Scientist: How does a helical binder grip a site made largely of loops and short stretches of helix, where backbone groups and charged side chains lie beside small nonpolar patches? The target is a DUF4440 domain-containing protein from Cytophagales, and the design is a 74-residue minibinder.

The target sequence is: MKRLSAFLLCVGLLASCAATHQLTTADTASARRDILQVLTTQTAAWNRGDVPGYMQGYWQHDSLVFIGKSGLTYGWQRTLENYRRSYPTPAAMGQLTFSNLRIQLLGAEAAQVVGRWHLARPVAGDLQGHFLLVLRRLNGHWVVVADHSS

The starting binder is: SDAELKRRQYLEIKKQVKEVIDDIVKEGIVTKKEGAALLKAIEDALEKAYKSGKFDAKKWRRLIQQYRRWAKKQ

This is the structural model for those sequences.
């Protein structure tokens, strides 16, 4: 009686732990949709000339990592300041599109995104490159915590 | 004709570019001198695109919209 009760309790606890490690197909589809929405919201903000709105897709924290042509930047505020300096006018900002997106879940609350960015700039001339993003789900929201753009 | 449509779109866009830059100057977002330089840069690029046959009205309308929205946030 006591040995069987202890065995069943241990089996029950192990089954509960195993059940909590699985991602469902619905959870994966929901995460992919939410991550795509972050990127879509970013392009919409950029394309209306709204740099602070674009920055809402990034983790508002001093530990944000951004690597671009100017090198490595830590922190949300400094990243915003760099964007404002590099893209001070609508002619410089252009129209942003993302393409060739590959979203890879690394777990329930982490993801990697690789893609291409393109700025259509009829006055200043087009720019393009690629990015690698790391996203985390923090407080129910997906945000970019690291960005390497080239 | 396609040529007539493109000419009409070009002239319409040129008018709208001037209107939006004039508004930005009137609101004090840029100086009169800065506005004139900006207008010249945009008009030169627009004319070059039109004369080269690479004129895409959709791109230029998006630039105009972007300037209008940008100005509201200044």
């Amino acid at each position: 009686m006591k040995r069987l009760s202890a065995f069943l309790l241990c089996v029950g606890l192990l089954a509960s732990c195993a059940a909590t490690h699985q991602l469902t197909t619905a959870d994966t589809a929901s995460a992919r949709r939410d991550i795509l929405q972050v990127l879509t919201t970013q392009t919409a903000a950029w394309n209306r000339g709204d740099v602070p709105g674009y920055m809402q897709g990034y983790w508002q924290h001093d530990s944000l990592v951004f690597i671009g042509k100017s090198g490595l930047t830590y922190g949300w505020q400094r990243t915003l300041e760099n964007y404002r300096r590099s893209y001070p006018t609508p002619a410089a900002m252009g129209q942003l599109t993302f393409s060739n997106l590959r979203i890879q879940l690394l777990g329930a609350e982490a993801a990697q995104v690789v893609g291409r960015w393109h700025l259509a700039r009829p006055v200043a001339g087009d720019l393009q490159g690629h990015f690698l993003l790391v996203l985390r789900r923090l407080n129910g929201h997906w945000v970019v915590v690291a960005d390497h753009s080239s | 004709s396609d040529a007539e449509l493109k000419r009409r779109q070009y002239l319409e866009i040129k008018k709208q570019v001037k209107e939006v830059i004039d508004d930005i100057v009137k609101e004090g977002i840029v100086t009169k001198k800065e506005g004139a330089a900006l207008l010249k840069a945009i008009e030169d690029a627009l004319e070059k695109a039109y004369k080269s046959g690479k004129f895409d009205a959709k791109k230029w309308r998006r630039l105009i919209q972007q300037y209008r929205r940008w100005a509201k946030k200044q």

Colleague: The structures and binding outcomes here all come from computation, and none has been measured. The binder approaches with its second and third helices, facing the target's nonpolar Pro90, Pro122 and Val123, along with a more polar stretch from Trp46 to Asp50. Each variant is made from the running best and compared with it.

Scientist: What happens with binder Gln66 to Lys, in helix 3?

Colleague: It is predicted to be strongly deleterious. Gln66 hydrogen-bonds to the backbone of target Trp46 and Gly94, and also to Gln95, while lying against Asn47, Arg48, Gly49 and Pro90. With lysine, the binder cannot be placed reliably. An amide both donates and accepts hydrogen bonds, whereas lysine only donates, and its charge may be unwelcome near Arg48.

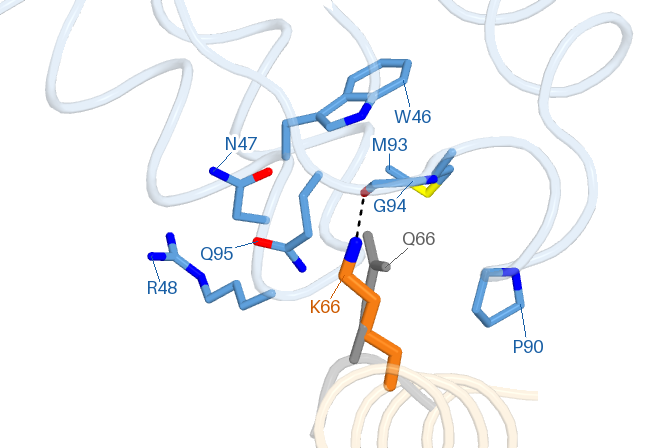
Binder Gln66 to Lys, with the old side chain gray, the new one orange, and target residues including Trp46, Arg48 and Gly94 blue. Throughout, dashed lines are the polar contacts of just the one model drawn; the discussion ignores those that don't recur across predictions.

Scientist: And Gln66 to Glu?

Colleague: The modelled interface deteriorates sharply, leaving no dependable binding geometry. Glutamate has nearly the shape of glutamine but lacks its NH2 group, which suggests that donating hydrogen bonds to the target backbone matters. Burying a charge may add to the cost.

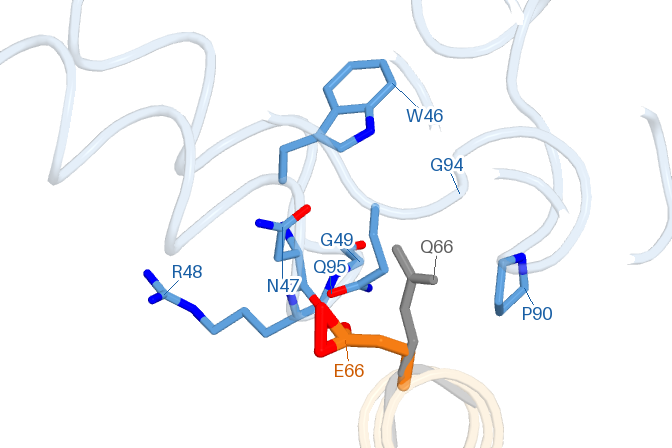
Binder Gln66 to Glu, near target Trp46, Arg48, Gly94 and Gln95.

Scientist: What about Ile42 to Glu, in the binder's helix 2?

Colleague: That is predicted to be highly deleterious. Ile42 rests against target Val123, and with glutamate the arrangement of the complex becomes uncertain. A carboxylate would probably lose water beside the valine and gain no polar partner in return.

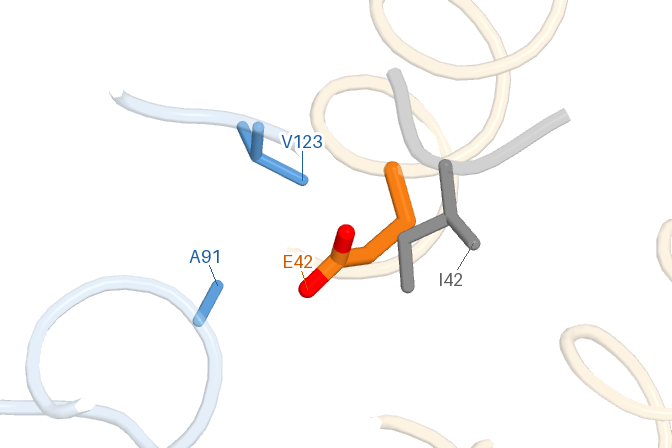
Binder Ile42 to Glu, with target Ala91 and Val123.

Scientist: How does binder Trp70 to Tyr fare, in helix 3?

Colleague: The modelled interface deteriorates greatly. Trp70 lies against target Pro90, a pairing that suits an aromatic face. The tyrosine variant yields no trustworthy complex, so I can only infer that the smaller ring covers this surface less well.

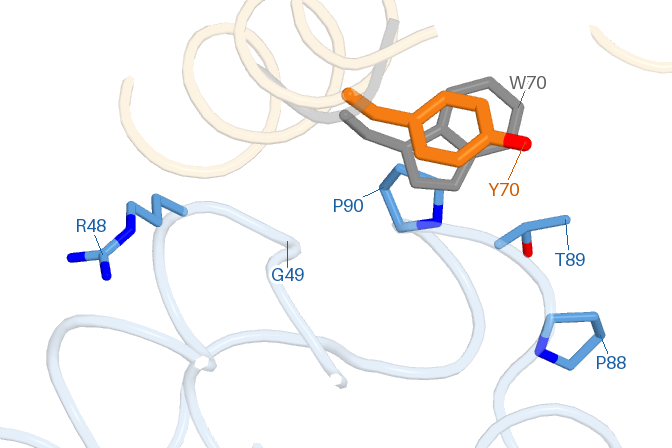
Binder Trp70 to Tyr, overlaid on the earlier design's pose, with target Gly49, Thr89 and Pro90.

Scientist: And Arg62 to Ala, on the same helix?

Colleague: This mutation is predicted to be beneficial, and the variant becomes the running best. Arginine and alanine both touch target Gln95, so the contacts do not explain the gain. Trimming a long, flexible, charged side chain may make the approach less costly.

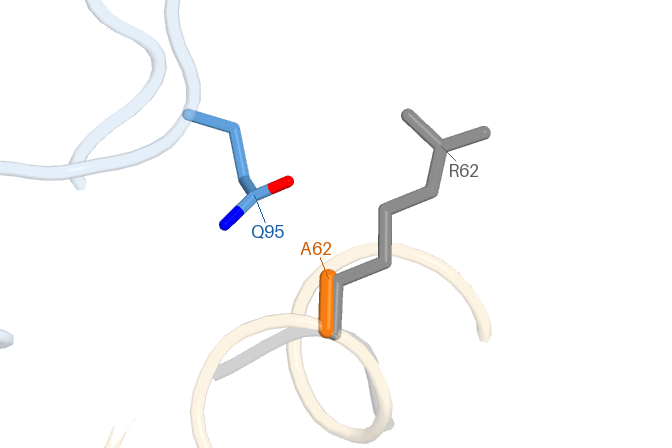
Binder Arg62 to Ala, beside target Gln95.

Scientist: With Ala62 carried forward, what does binder Ile42 to Leu do?

Colleague: It is predicted to be strongly deleterious. Where isoleucine sits firmly against target Val123, leucine only grazes it. The two are isomers, so the likely cause is shape: leucine branches one carbon farther from the backbone.

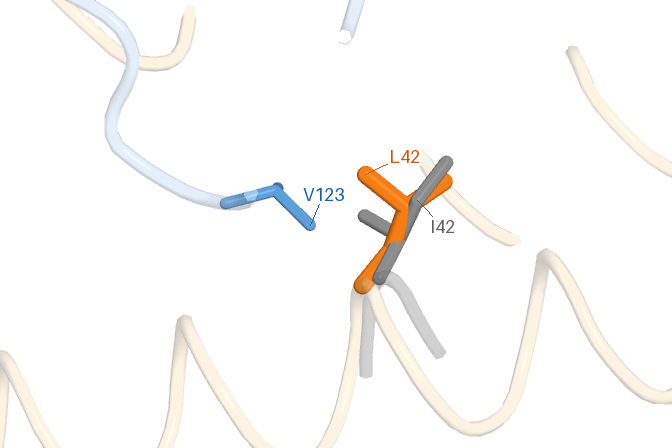
Binder Ile42 to Leu, beside target Val123.

Scientist: What about binder Trp70 to Asn?

Colleague: The modelled interface deteriorates severely. In the running best, Trp70 spans target Gly49, Thr89 and Pro90, whereas the asparagine variant has no well-defined placement. Together with the tyrosine result, this points to a need for the broad indole ring.

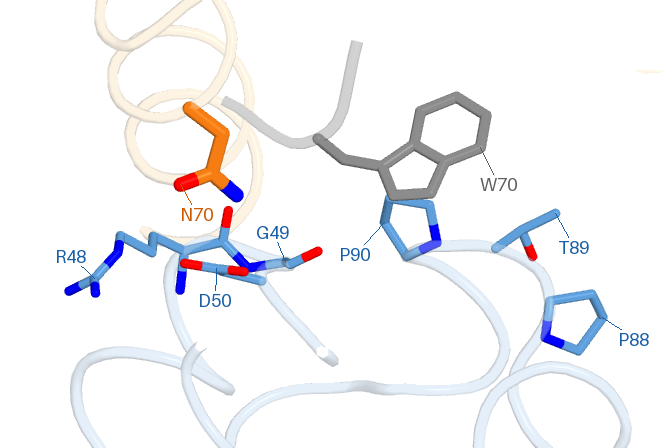
Binder Trp70 to Asn, superimposed on the earlier design's pose, with target Gly49, Thr89 and Pro90.

Scientist: What comes of binder Arg69 to Asp, in helix 3?

Colleague: The modelled interface improves greatly, and Asp69 joins Ala62 in the running best. Both the old and new side chains contact target Arg48. Replacing a positive charge with a negative one there plausibly turns repulsion into attraction, although no salt bridge appears between them.

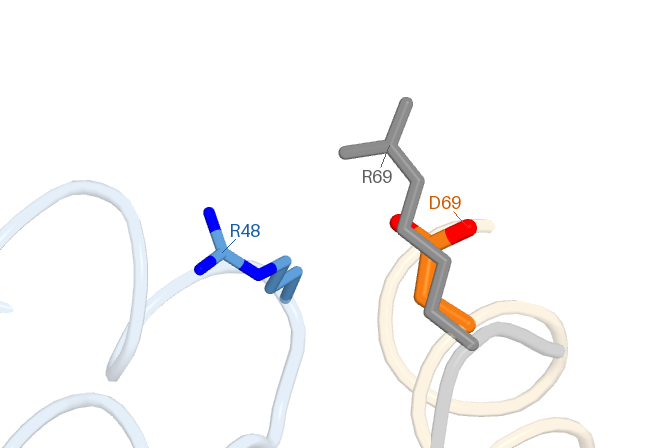
Binder Arg69 to Asp, beside target Arg48.

Scientist: And binder Gln66 to Ser?

Colleague: That is predicted to be deleterious. The hydrogen bonds to the backbone of target Trp46 and Gly94 disappear, and serine only brushes the surrounding residues, presumably because it is too short. Binder Leu63 gains a contact with target Ala91, which does not make up the loss.

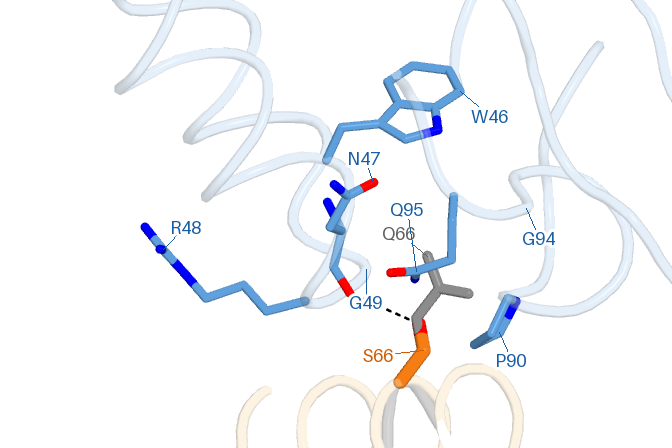
Binder Gln66 to Ser, near target Trp46, Asn47, Pro90 and Gly94.

Scientist: How about binder Leu63 to Tyr, also in helix 3?

Colleague: It is predicted to be neutral, so Leu63 stays. Leucine contacts target Pro90, while tyrosine meets Pro122. Elsewhere, binder Ala45 shifts from target Val123 to Pro122, binder Ala41 picks up Val123, and binder Gln66 gains a hydrogen bond to target Gln95. However, binder Trp60 loses Val123 and binder Ala62 loses Gln95, so the gains and losses may cancel.

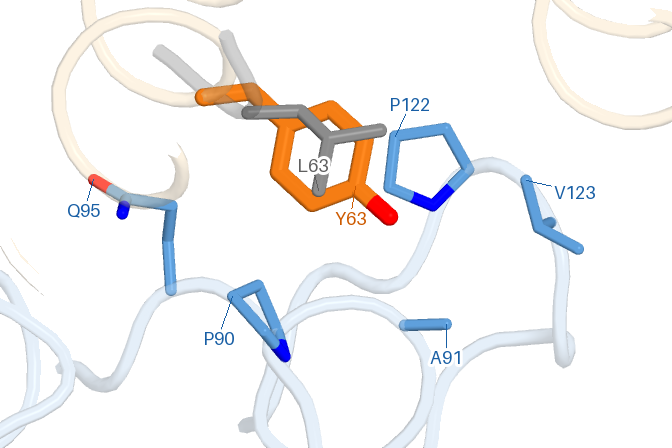
Binder Leu63 to Tyr, with target Pro90, Gln95, Pro122 and Val123.

Scientist: And Leu63 to Phe?

Colleague: Here the modelled interface deteriorates. Phenylalanine leaves target Pro90 for Ala91, Pro122 and Val123, so touching more residues need not help. Tyrosine also leaves Pro90, and the contacts do not clearly explain why the two rings fare differently.

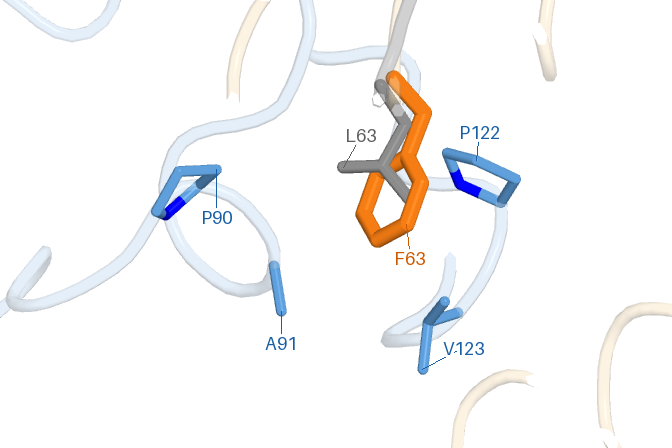
Binder Leu63 to Phe, with target Pro90, Ala91, Pro122 and Val123.

Scientist: What does binder Gln66 to Asn do?

Colleague: The mutation is predicted to be highly deleterious, with no reliable bound arrangement. Asparagine keeps the amide but is one methylene shorter, so it probably cannot reach the backbone of target Trp46 and Gly94 as glutamine does. Why it fares worse than serine is unclear.

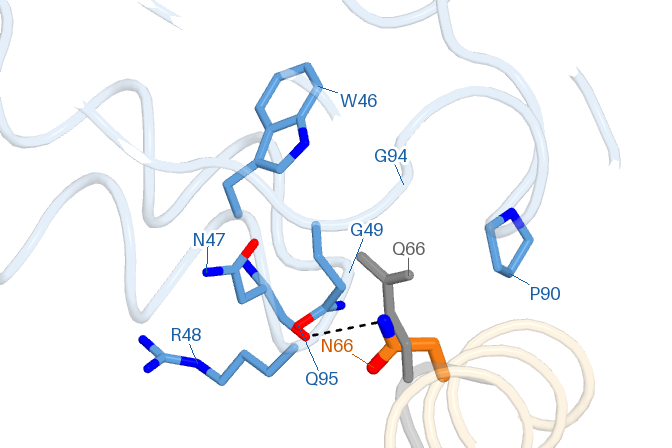
Binder Gln66 to Asn, near target Trp46, Gly94 and Gln95.

Scientist: What about binder Trp60 to Tyr, in helix 3?

Colleague: The modelled interface deteriorates sharply. Trp60 covers target Pro122 and Val123, and with tyrosine the binder's position is unresolved. The smaller ring may be unable to span both nonpolar residues.

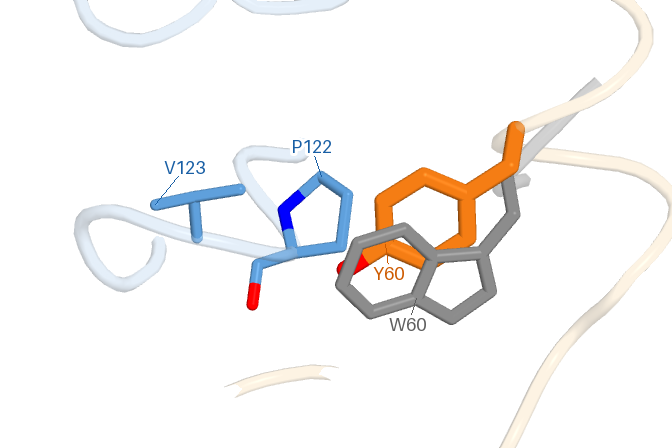
Binder Trp60 to Tyr, overlaid on the earlier design's pose, with target Pro122 and Val123.

Scientist: And binder Leu38 to Glu, in helix 2?

Colleague: It is predicted to be beneficial, and Glu38 enters the running best. Leucine makes no consistent contact with the target, whereas glutamate lies against target Thr89 and hydrogen-bonds to it. That added polar contact with the loop is the likely source of the gain.

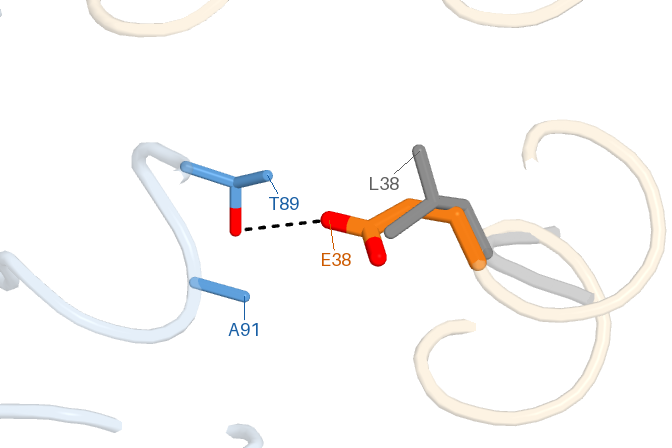
Binder Leu38 to Glu, with target Thr89 and Ala91.

Scientist: How does binder Ile42 to Val compare?

Colleague: The modelled interface holds about steady, and Ile42 is retained. Valine preserves the contact with target Val123. Like isoleucine, it is nonpolar and branches at the beta carbon, a combination that may explain why it is tolerated where leucine and glutamate are not.

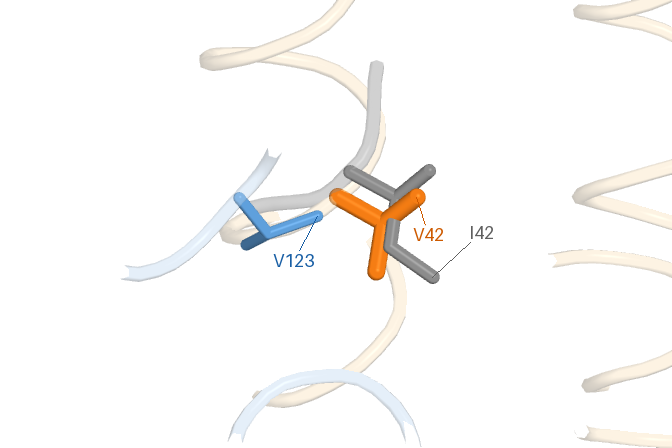
Binder Ile42 to Val, beside target Val123.

Scientist: And binder Ala62 to Leu?

Colleague: That is predicted to be neutral, so alanine remains. Both touch target Gln95. Since a larger side chain fits, arginine's drawback here may be its charge or flexibility more than simple bulk.

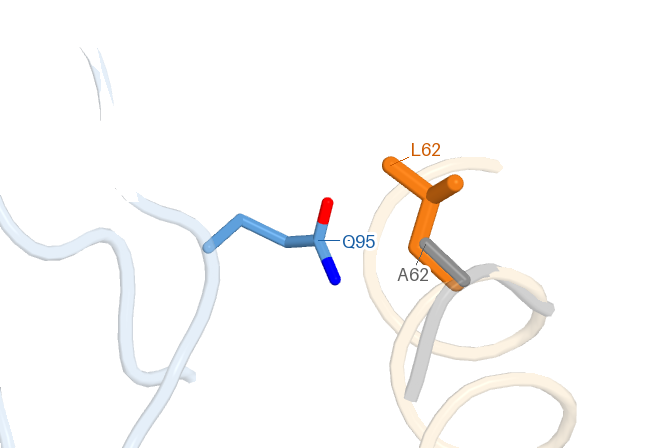
Binder Ala62 to Leu, beside target Gln95.

Scientist: Which design comes out best overall?

Colleague: The one combining Leu38 to Glu, Arg62 to Ala and Arg69 to Asp. Its interface is confidently modelled and is predicted to be far better than the starting one.

Its sequence is: SDAELKRRQYLEIKKQVKEVIDDIVKEGIVTKKEGAAELKAIEDALEKAYKSGKFDAKKWRALIQQYRDWAKKQ

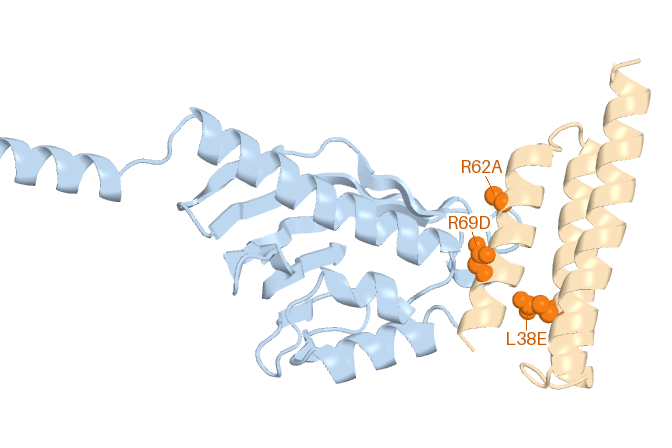
The whole final complex, with the target pale blue, the binder pale orange, and the side chains that differ from the start as orange spheres.

Scientist: So what does this target want from a binder?

Colleague: The predictions favor glutamine at binder position 66, a neutral amide long enough to reach the backbone of target Trp46 and Gly94. They favor tryptophans on either side of it, at 60 over target Pro122 and Val123, and at 70 over Gly49, Thr89 and Pro90. In the best design, Trp70 also forms a backbone-to-backbone hydrogen bond with target Arg48. Binder position 42 suits isoleucine or valine against target Val123, and 63 suits leucine or tyrosine more than phenylalanine.

Around that core, they favor aspartate at binder position 69 beside target Arg48, glutamate at 38 for target Thr89, and alanine or leucine at 62 beside target Gln95. Binder Lys73 forms a salt bridge with target Asp50, and binder Ala45 and Tyr67 touch target Val123 and Pro90 respectively, but no variant tests their importance.

The predictions argue against arginine at binder positions 62 and 69, glutamate or leucine at 42, smaller side chains at 60 and 70, and charged or shorter ones at 66. At the core of this site, even a chemically similar replacement can be costly in the model if it changes reach, branching or ring size.